Target, an FCP1 homology domain-containing protein from Eubacteriales: MIKKKPVSVKGLVFDMDGLLLDSEKVVKRSWDYAGKELGYENFGDHIYNTVGFNLKRRTEYFKTNVDLDFPMDRFAQMTREYYYKIADKEGIAVKKGAPELLNAAKSHGCMIGLATSSRQIHAEQSLKRAGLYDYFDGKVFGDTVKEGKPSPEIYLKACKSIGIEPEDAVALEDAPSGAISAHAAGMRVIVVPDLVQPPEEVKQFLWKQAEDLERVIEMIWG

Starting binder: DDDDEDEAFGFLSDKQDQMMEAYIMAAALIALIKDNIKKGGFTEEAMKQIRSRIEALQEQLKKLAQ

Here is the predicted structure of the unmutated complex.
């Protein structure tokens, strides 16, 4: 007799940027500031046409749609500087429903993990300032793994850090690379899209897709 | 370096992009095989499609090894 697996959820592992923290708004503002220094208004609007681009595609986009001689290196340096200036001065806003979902997970006895591609220093500072740091029973940061998402490494380490087997945990992600990372680790995946909807080819990997984090509470425990 | 802004925006390296493509190609191949099993077998056209996808996946994997 083959033993049925329970449908229970013993752990949740969270992405940070675009899921718990509204990081895309800080990026958009950093592009607005850098663009203004270069003589462009509302430059942050370009993020919606460049999501998921590597450096080459992003450079080609700006050369085609803005200026053949677009100063990509100067722009990138300025956006990095402005991103940290905004984050250090104001913090990064919490996504709607993030504290509610974390509290729901705690109240249901779930272990809570973090799997972020962000560096440890930045992630810890951002989560502490947002009041979310202490929710996590285990944390894995981008600078502590050998390979970033979509490699499963970060999610395997996150599950280990909370003592939960991947098949007994659920990953919460906003991006295709993270969804693939978690699925490759053997986890069920819920995507809560931020800037881009998952492509059809990625949807086959998803356990569920939710409009927002409050909906996730209903989907798991509801 | 300033990877945190790139991660917040969802910037992918070439290697990450190639890894995602390989994973998606493998999943599509598996889905095609499962569909043909459900249909009760493999036609000659289905086998041609499967072989073509295997070759494409092999080429993608070679890019990752470089």
């Amino acid at each position: 007799m083959i033993k049925k697996k329970p449908v229970s959820v013993k752990g949740l592992v969270f992405d940070m940027d675009g899921l718990l923290l509204d990081s895309e708004k800080v990026v958009k503002r950093s592009w607005d500031y850098a663009g203004k220094e270069l003589g462009y208004e509302n430059f942050g609007d370009h993020i919606y046409n460049t999501v998921g681009f590597n450096l080459k595609r992003r450079t080609e986009y700006f050369k085609t749609n803005v200026d053949l001689d677009f100063p990509m290196d100067r722009f990138a340096q300025m956006t990095r500087e402005y991103y940290y200036k905004i984050a250090d001065k104001e913090g990064i806003a919490v996504k709607k429903g993030a504290p509610e979902l974390l509290n729901a997970a705690k109240s249901h006895g779930c272990m809570i993990g973090l799997a972020t591609s962000s560096r440890q220093i930045h992630a810890e500072q951002s989560l502490k300032r947002a009041g979310l740091y202490d929710y996590f029973d285990g944390k894995v940061f981008g600078d502590t793994v050998k390979e970033g998402k979509p490699s499963p490494e970060i999610y395997l380490k996150a599950c280990k850090s909370i003592g939960i087997e991947p098949e007994d945990a659920v990953a919460l992600e906003d991006a295709p690379s993270g969804a693939i990372s978690a699925h490759a680790a053997g986890m069920r995946v819920i995507v809560v899209p931020d800037l881009v909807q998952p492509p059809e080819e990625v949807k086959q990997f998803l356990w569920k897709q939710a409009e927002d984090l409050e909906r996730v509470i209903e989907m798991i425990w509801g | 370096d300033d990877d945190d802004e790139d991660e917040a925006f969802g910037f992918l390296s070439d290697k990450q992009d190639q890894m995602m493509e390989a994973y998606i190609m493998a999943a599509a191949l598996i889905a095609l095989i499962k569909d043909n099993i459900k249909k009760g077998g493999f036609t000659e056209e289905a086998m041609k499609q499967i072989r073509s996808r295997i070759e494409a996946l092999q080429e993608q994997l070679k890019k990752l090894a470089q």

All structures and outcomes below were predicted computationally, and none was tested by experiment.

## Mutant 1

Applied to the starting binder, D1S+D4A+M20A+M25L was predicted to be neutral for binding. Binder position 4 lost a salt bridge to target R119 and a hydrogen bond to Y84, while A20 reached only P150 of the target patch that M20 had covered. New contacts, including binder L12 against target S177, may have compensated. The starting design remained the incumbent.

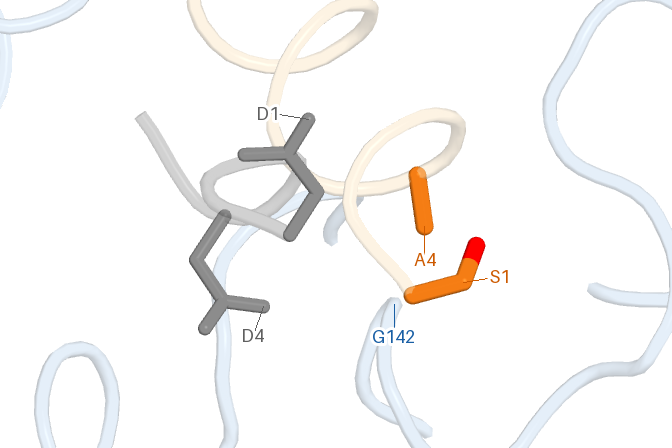
D4A and D1S with target G142, showing old side chains in gray, new ones in orange and target residues in blue. The close-ups each come from a single predicted structure, whose polar contacts are dashed; the text counts only contacts that most of the models share.

## Mutant 2

Relative to the incumbent, A8L+D14E was computed to benefit binding and was carried forward. In the binder's first helix, A8 had touched only target Y83, whereas leucine also reached target D17 and V27. Binder position 14 exchanged a hydrogen bond to target N54 for glancing contact with N54 and K56. Fuller hydrophobic packing was a plausible cause, although neither change was tested alone.

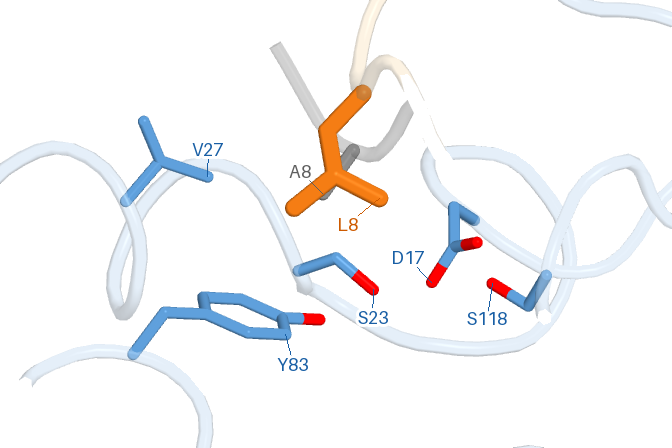
A8L with target D17, S23, V27 and Y83.

## Mutant 3

Our calculations indicated that G10T+L12Q+M19Y strongly disfavored complex formation. In the binder's loop, T10 found no partner and Q12 retained the backbone hydrogen bond to target L55. Binder residue 19 moved from target S151 to P150, the binder shifted, and its F9 left target V27. No single change could be blamed.

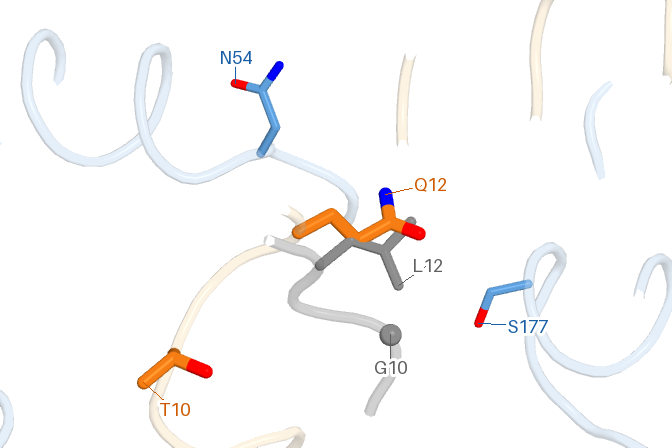
L12Q and G10T with target N54 and S177.

## Mutant 4

With D6K+L12H+M20A, the binder's predicted hold on the target loosened. Binder H12 added contact with target N54, and K6 had no lasting partner. Binder M20 had lain against target P150, P176, S177 and I180, a patch that alanine only grazed. That loss may have contributed, although mutant 1 had tolerated M20A alongside different changes.

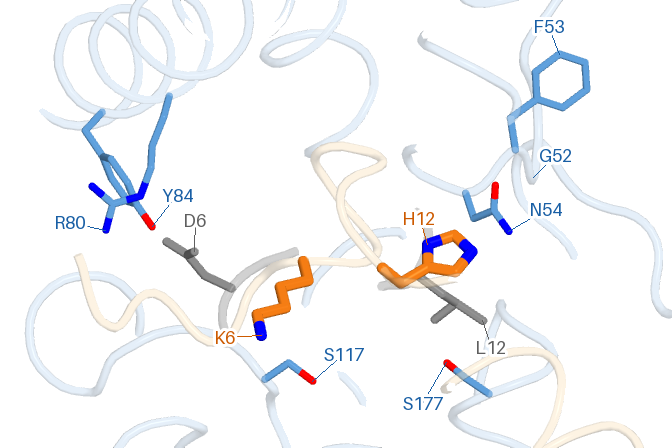
L12H and D6K with target N54, R80 and S117.

## Mutant 5

E14H+Y23I was predicted to be highly detrimental to binding. In the binder's second helix, Y23 had covered target I180, H183, A184 and F205. Isoleucine gained P150 but lost H183 and A184, suggesting that this largely nonpolar surface suited a broad ring. Binder H14 also lost the light contact with target N54 and K56.

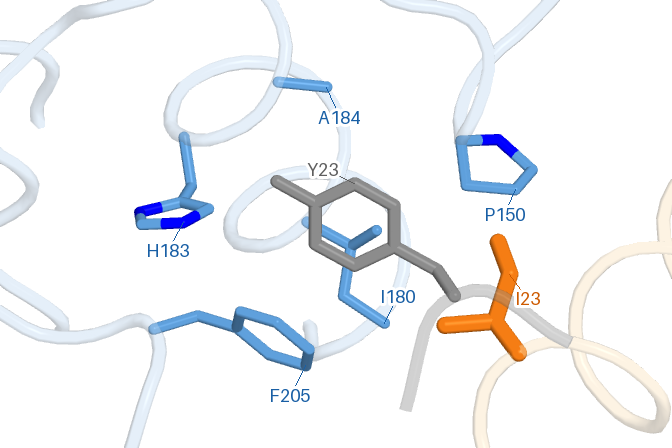
Y23I with target P150, I180, H183, A184 and F205.

## Mutant 6

Compared with the incumbent, D6F+F11Q+A27R was expected to impair binding. Binder Q11 kept target R58 but lost W31, while R27 touched target H183 instead of F205. Binder position 6 still only brushed target S117. Placing polar side chains where nonpolar ones had met aromatic rings may explain the decline.

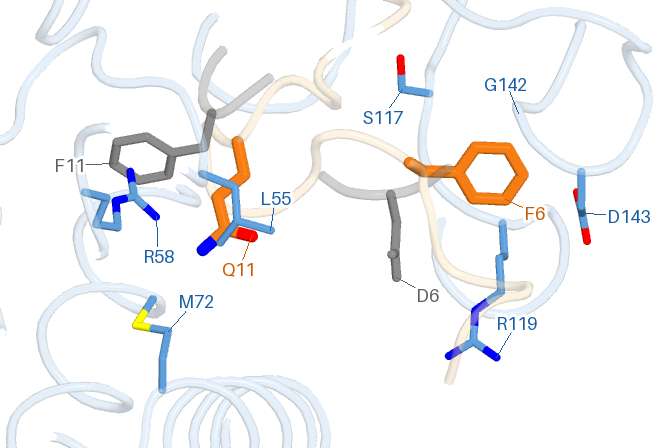
F11Q and D6F with target L55, R58, M72 and S117.

## Mutant 7

The calculations indicated that E7K+L12F disfavored complex formation. Previously unengaged, binder position 7 formed salt bridges with target D15 and D174, and F12 added packing against target N54 and S177. These gains did not explain the outcome, though stripping water from charged groups can cost more than pairing them returns.

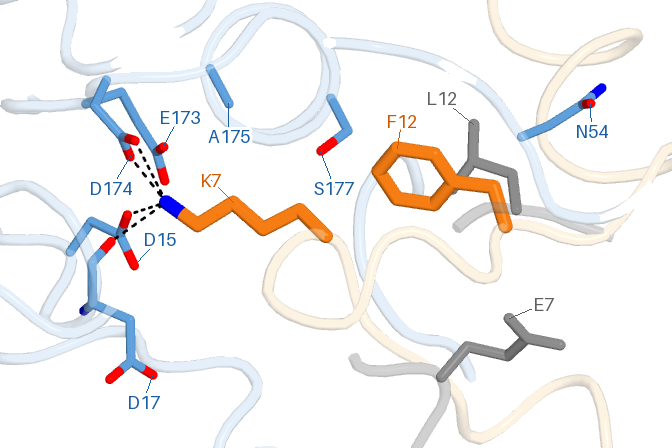
E7K and L12F with target D15, N54, D174 and S177.

## Mutant 8

With D6N+Y23R, the modelled grip on the target weakened. Binder N6 gained a hydrogen bond to target R80, but R23 abandoned the tyrosine's patch and touched only target P150. The binder shifted, and its Q16 lost target K149 and P150. A flexible, charged side chain appeared to be a poor substitute for the ring.

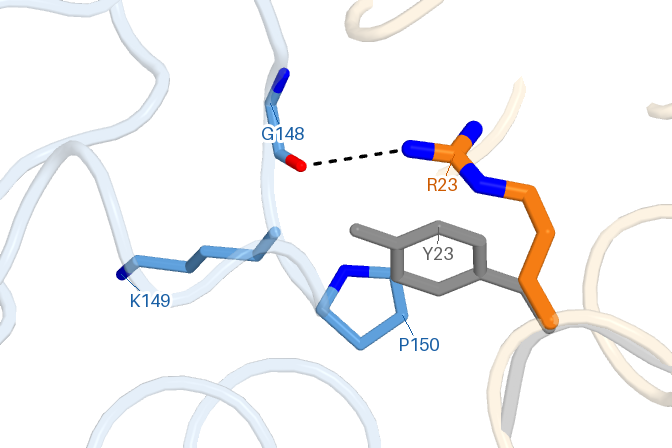
Y23R with target G148, K149 and P150.

## Mutant 9

Applied to the incumbent, E5A+D6W was predicted to harm binding. Binder A5 gained contact with target R80. Where binder D6 had skimmed target S117, tryptophan rested against L55, R58, M72, F75 and A76. The added packing left the decline unexplained.

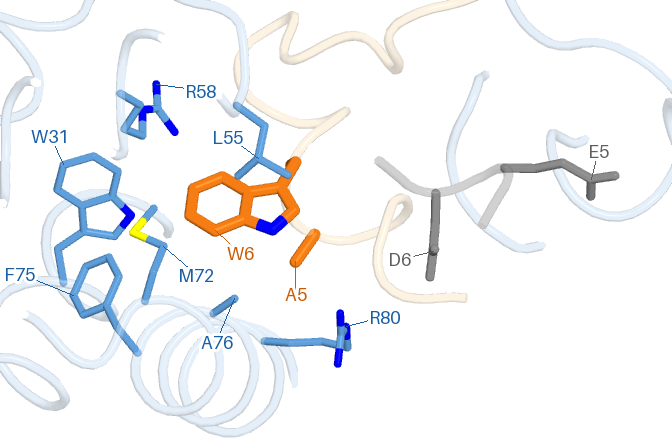
D6W and E5A with target L55, R58, M72, F75, A76 and R80.

## Mutant 10

Relative to the incumbent, D4N+E7I+Y23F was computed to weaken binding. Binder positions 4 and 7 had no stable partners before or after. F23 kept target I180, H183 and F205 but lost A184 and, lacking a hydroxyl, the hydrogen bond to H183. Binder I24 also left target I180, suggesting a less snug second helix.

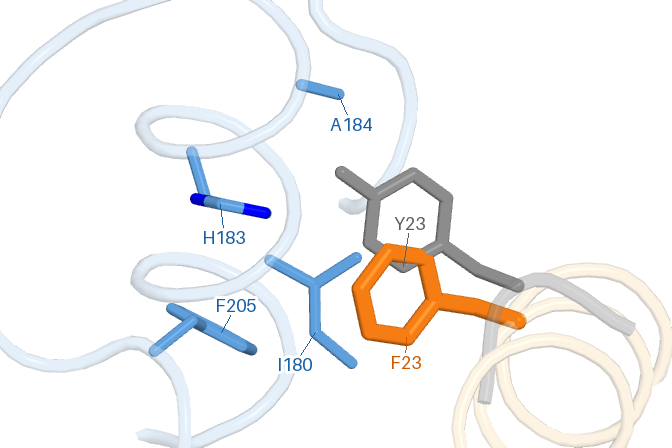
Y23F with target I180, H183, A184 and F205.

## Mutant 11

Our calculations indicated that F9W+F11S+Y23E greatly disfavored complex formation. The original binder rings had met target V27, the W31/R58 pair and the I180 patch, respectively. The mutant could not be placed reliably, so its contacts were unknown. Enlarging one ring while replacing the others with polar groups probably disrupted too much nonpolar packing.

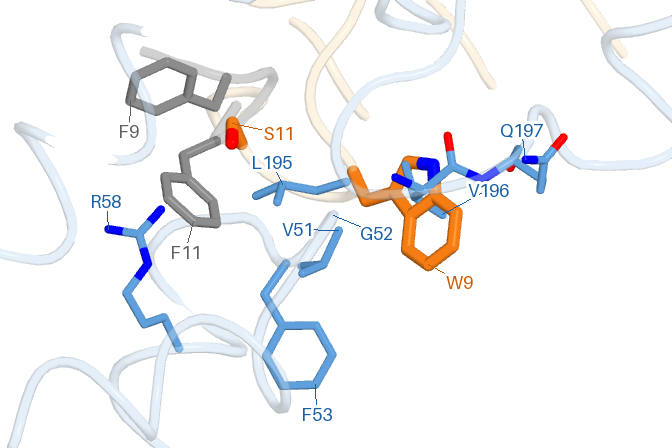
F9W and F11S overlaid on the earlier pose, with target F53, R58 and L195.

## Mutant 12

With L12Y+E14N, the predicted hold slackened. Binder Y12 kept the backbone bond to target L55, added a hydrogen bond to the G52 backbone, and lay against F53 and N54. Binder N14 lost a faint contact with target K56. Removing a negative charge near that lysine may have outweighed the new loop contacts.

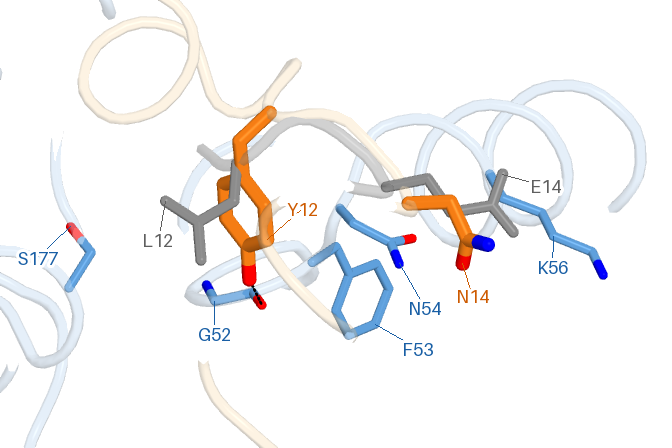
L12Y and E14N with target G52, F53, N54 and K56.

## Mutant 13

M20T+I24Y was predicted to be severely detrimental to binding. Binder T20 only skimmed the methionine's patch, and Y24 exchanged target I180 for P199. Nearby, binder Y23 lost target A184 and its hydrogen bond to H183. A shorter side chain one turn from a bulkier one may have unsettled this helix face.

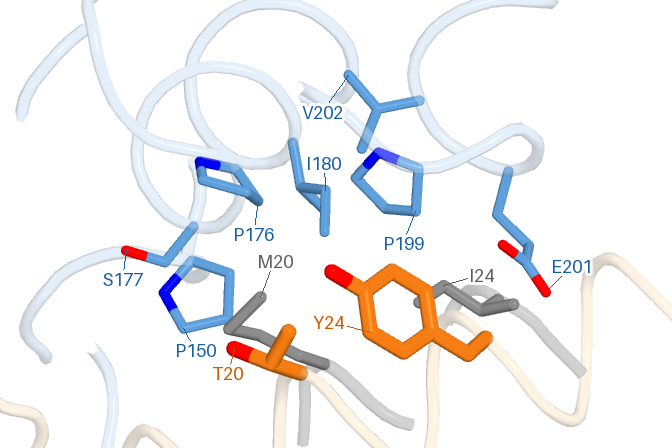
I24Y and M20T with target P150, I180, P199 and E201.

## Mutant 14

Against the incumbent, F11M+M19E was expected to reduce binding. Binder residue 11 moved from target W31 and R58 to M72 and A76, and E19 lost target S151. The binder repositioned, separating its Q16 from target K149 and P150 and its M20 from target P176. These wider losses may have contributed.

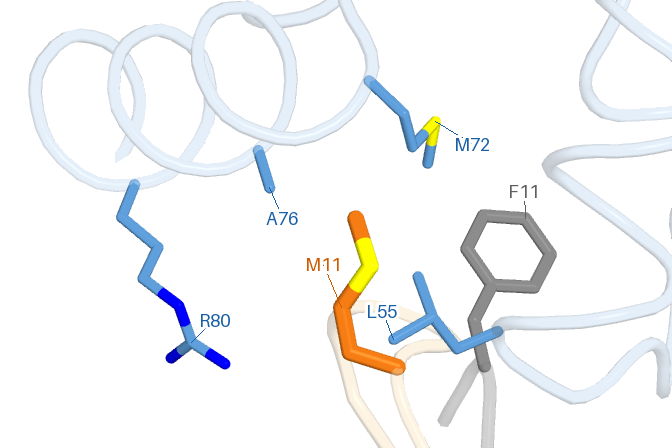
F11M with target L55, M72, A76 and R80.

## Mutant 15

Calculations indicated that D4A+Q16K+M19K disfavored the complex. Binder A4 gained target S117, and K19 formed a salt bridge with target E147. However, binder position 16 lost its hydrogen bond to the target K149 backbone, and binder Y23 lost target F205 and the bond to H183. The gains apparently did not offset the losses.

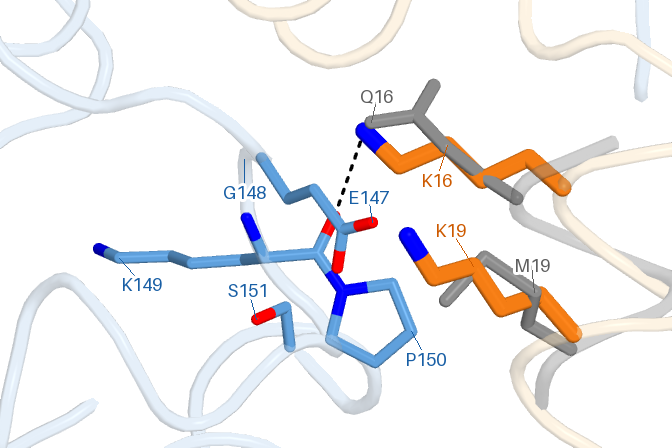
M19K and Q16K with target E147, K149 and P150.

## Mutant 16

With D2N+L12Y+M19K+A27F, the predicted hold tightened, and this mutant became the incumbent. Binder A27 had reached only target F205, whereas phenylalanine also covered I180, H183 and A184. Binder Y23 gained target P150 while giving up F205 and the H183 hydrogen bond, which therefore seemed dispensable here.

Binder Y12 again engaged target G52, F53 and N54, while the binder's K19 grazed target P150 and its N2 stayed free. Because L12Y and M19K had each appeared in poorer mutants, added aromatic packing at position 27 was the likeliest explanation, although it was not isolated.

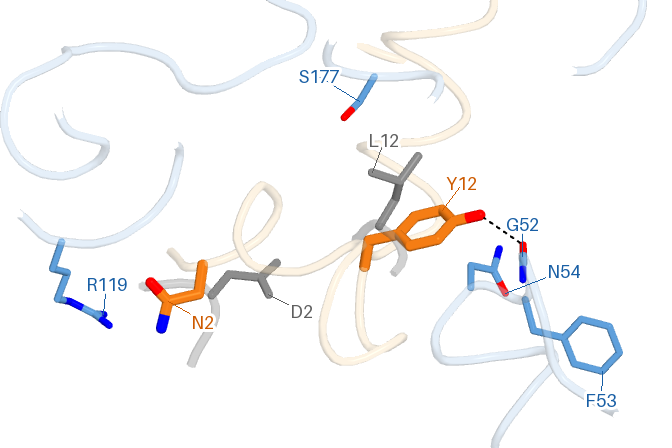
L12Y and D2N with target G52, F53, N54 and R119.

## Mutant 17

Applied to the new incumbent, D4S+Y12R+Q58K was predicted to benefit binding and was retained. Binder R12 lost target F53 but preserved the N54 contact and the hydrogen bonds to the G52 and L55 backbones, so a ring appeared unnecessary there. Binder position 4 went from resting on target G148 to brushing it and S117, and binder K58 made no lasting contact. The contacts did not explain the gain.

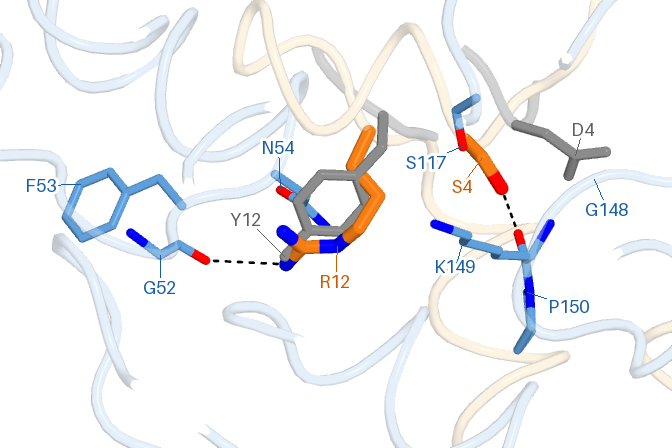
Y12R and D4S with target G52, F53, N54, S117 and G148.

## Final design and target preferences

Mutant 17 was the best design, with a confidently modelled interface and predicted binding far better than at the start. It carried D2N+D4S+A8L+L12R+D14E+M19K+A27F+Q58K.

Final binder: DNDSEDELFGFRSEKQDQKMEAYIMAFALIALIKDNIKKGGFTEEAMKQIRSRIEALKEQLKKLAQ

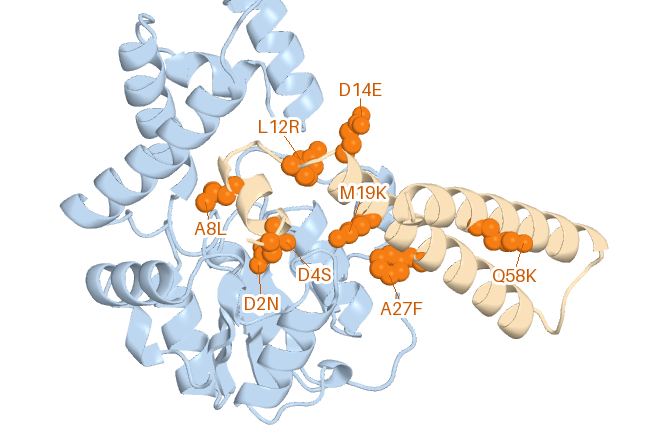
The final complex, with the target pale blue, the binder pale orange and side chains that differ from the start as orange spheres.

In the binder's first helix and loop, the predictions favored leucine at position 8 against target V27 and Y83, with phenylalanines at 9 and 11. In the final model, these rings met target R80, Y83 and Y84, and target L55, M72 and A76, respectively. Binder position 12 paired its backbone with target L55 and accommodated arginine or tyrosine, both able to hydrogen-bond to target G52.

In the second helix, the predictions favored glutamate at 14, which ended in a salt bridge with target K56, and a hydrophobic face of binder M20, Y23, I24 and F27 centered on target I180. They generally disfavored mutants that replaced binder F11 or Y23, shortened M20 or enlarged I24, although such changes always came with others. New salt bridges or bulky contacts elsewhere did not reliably improve predicted binding.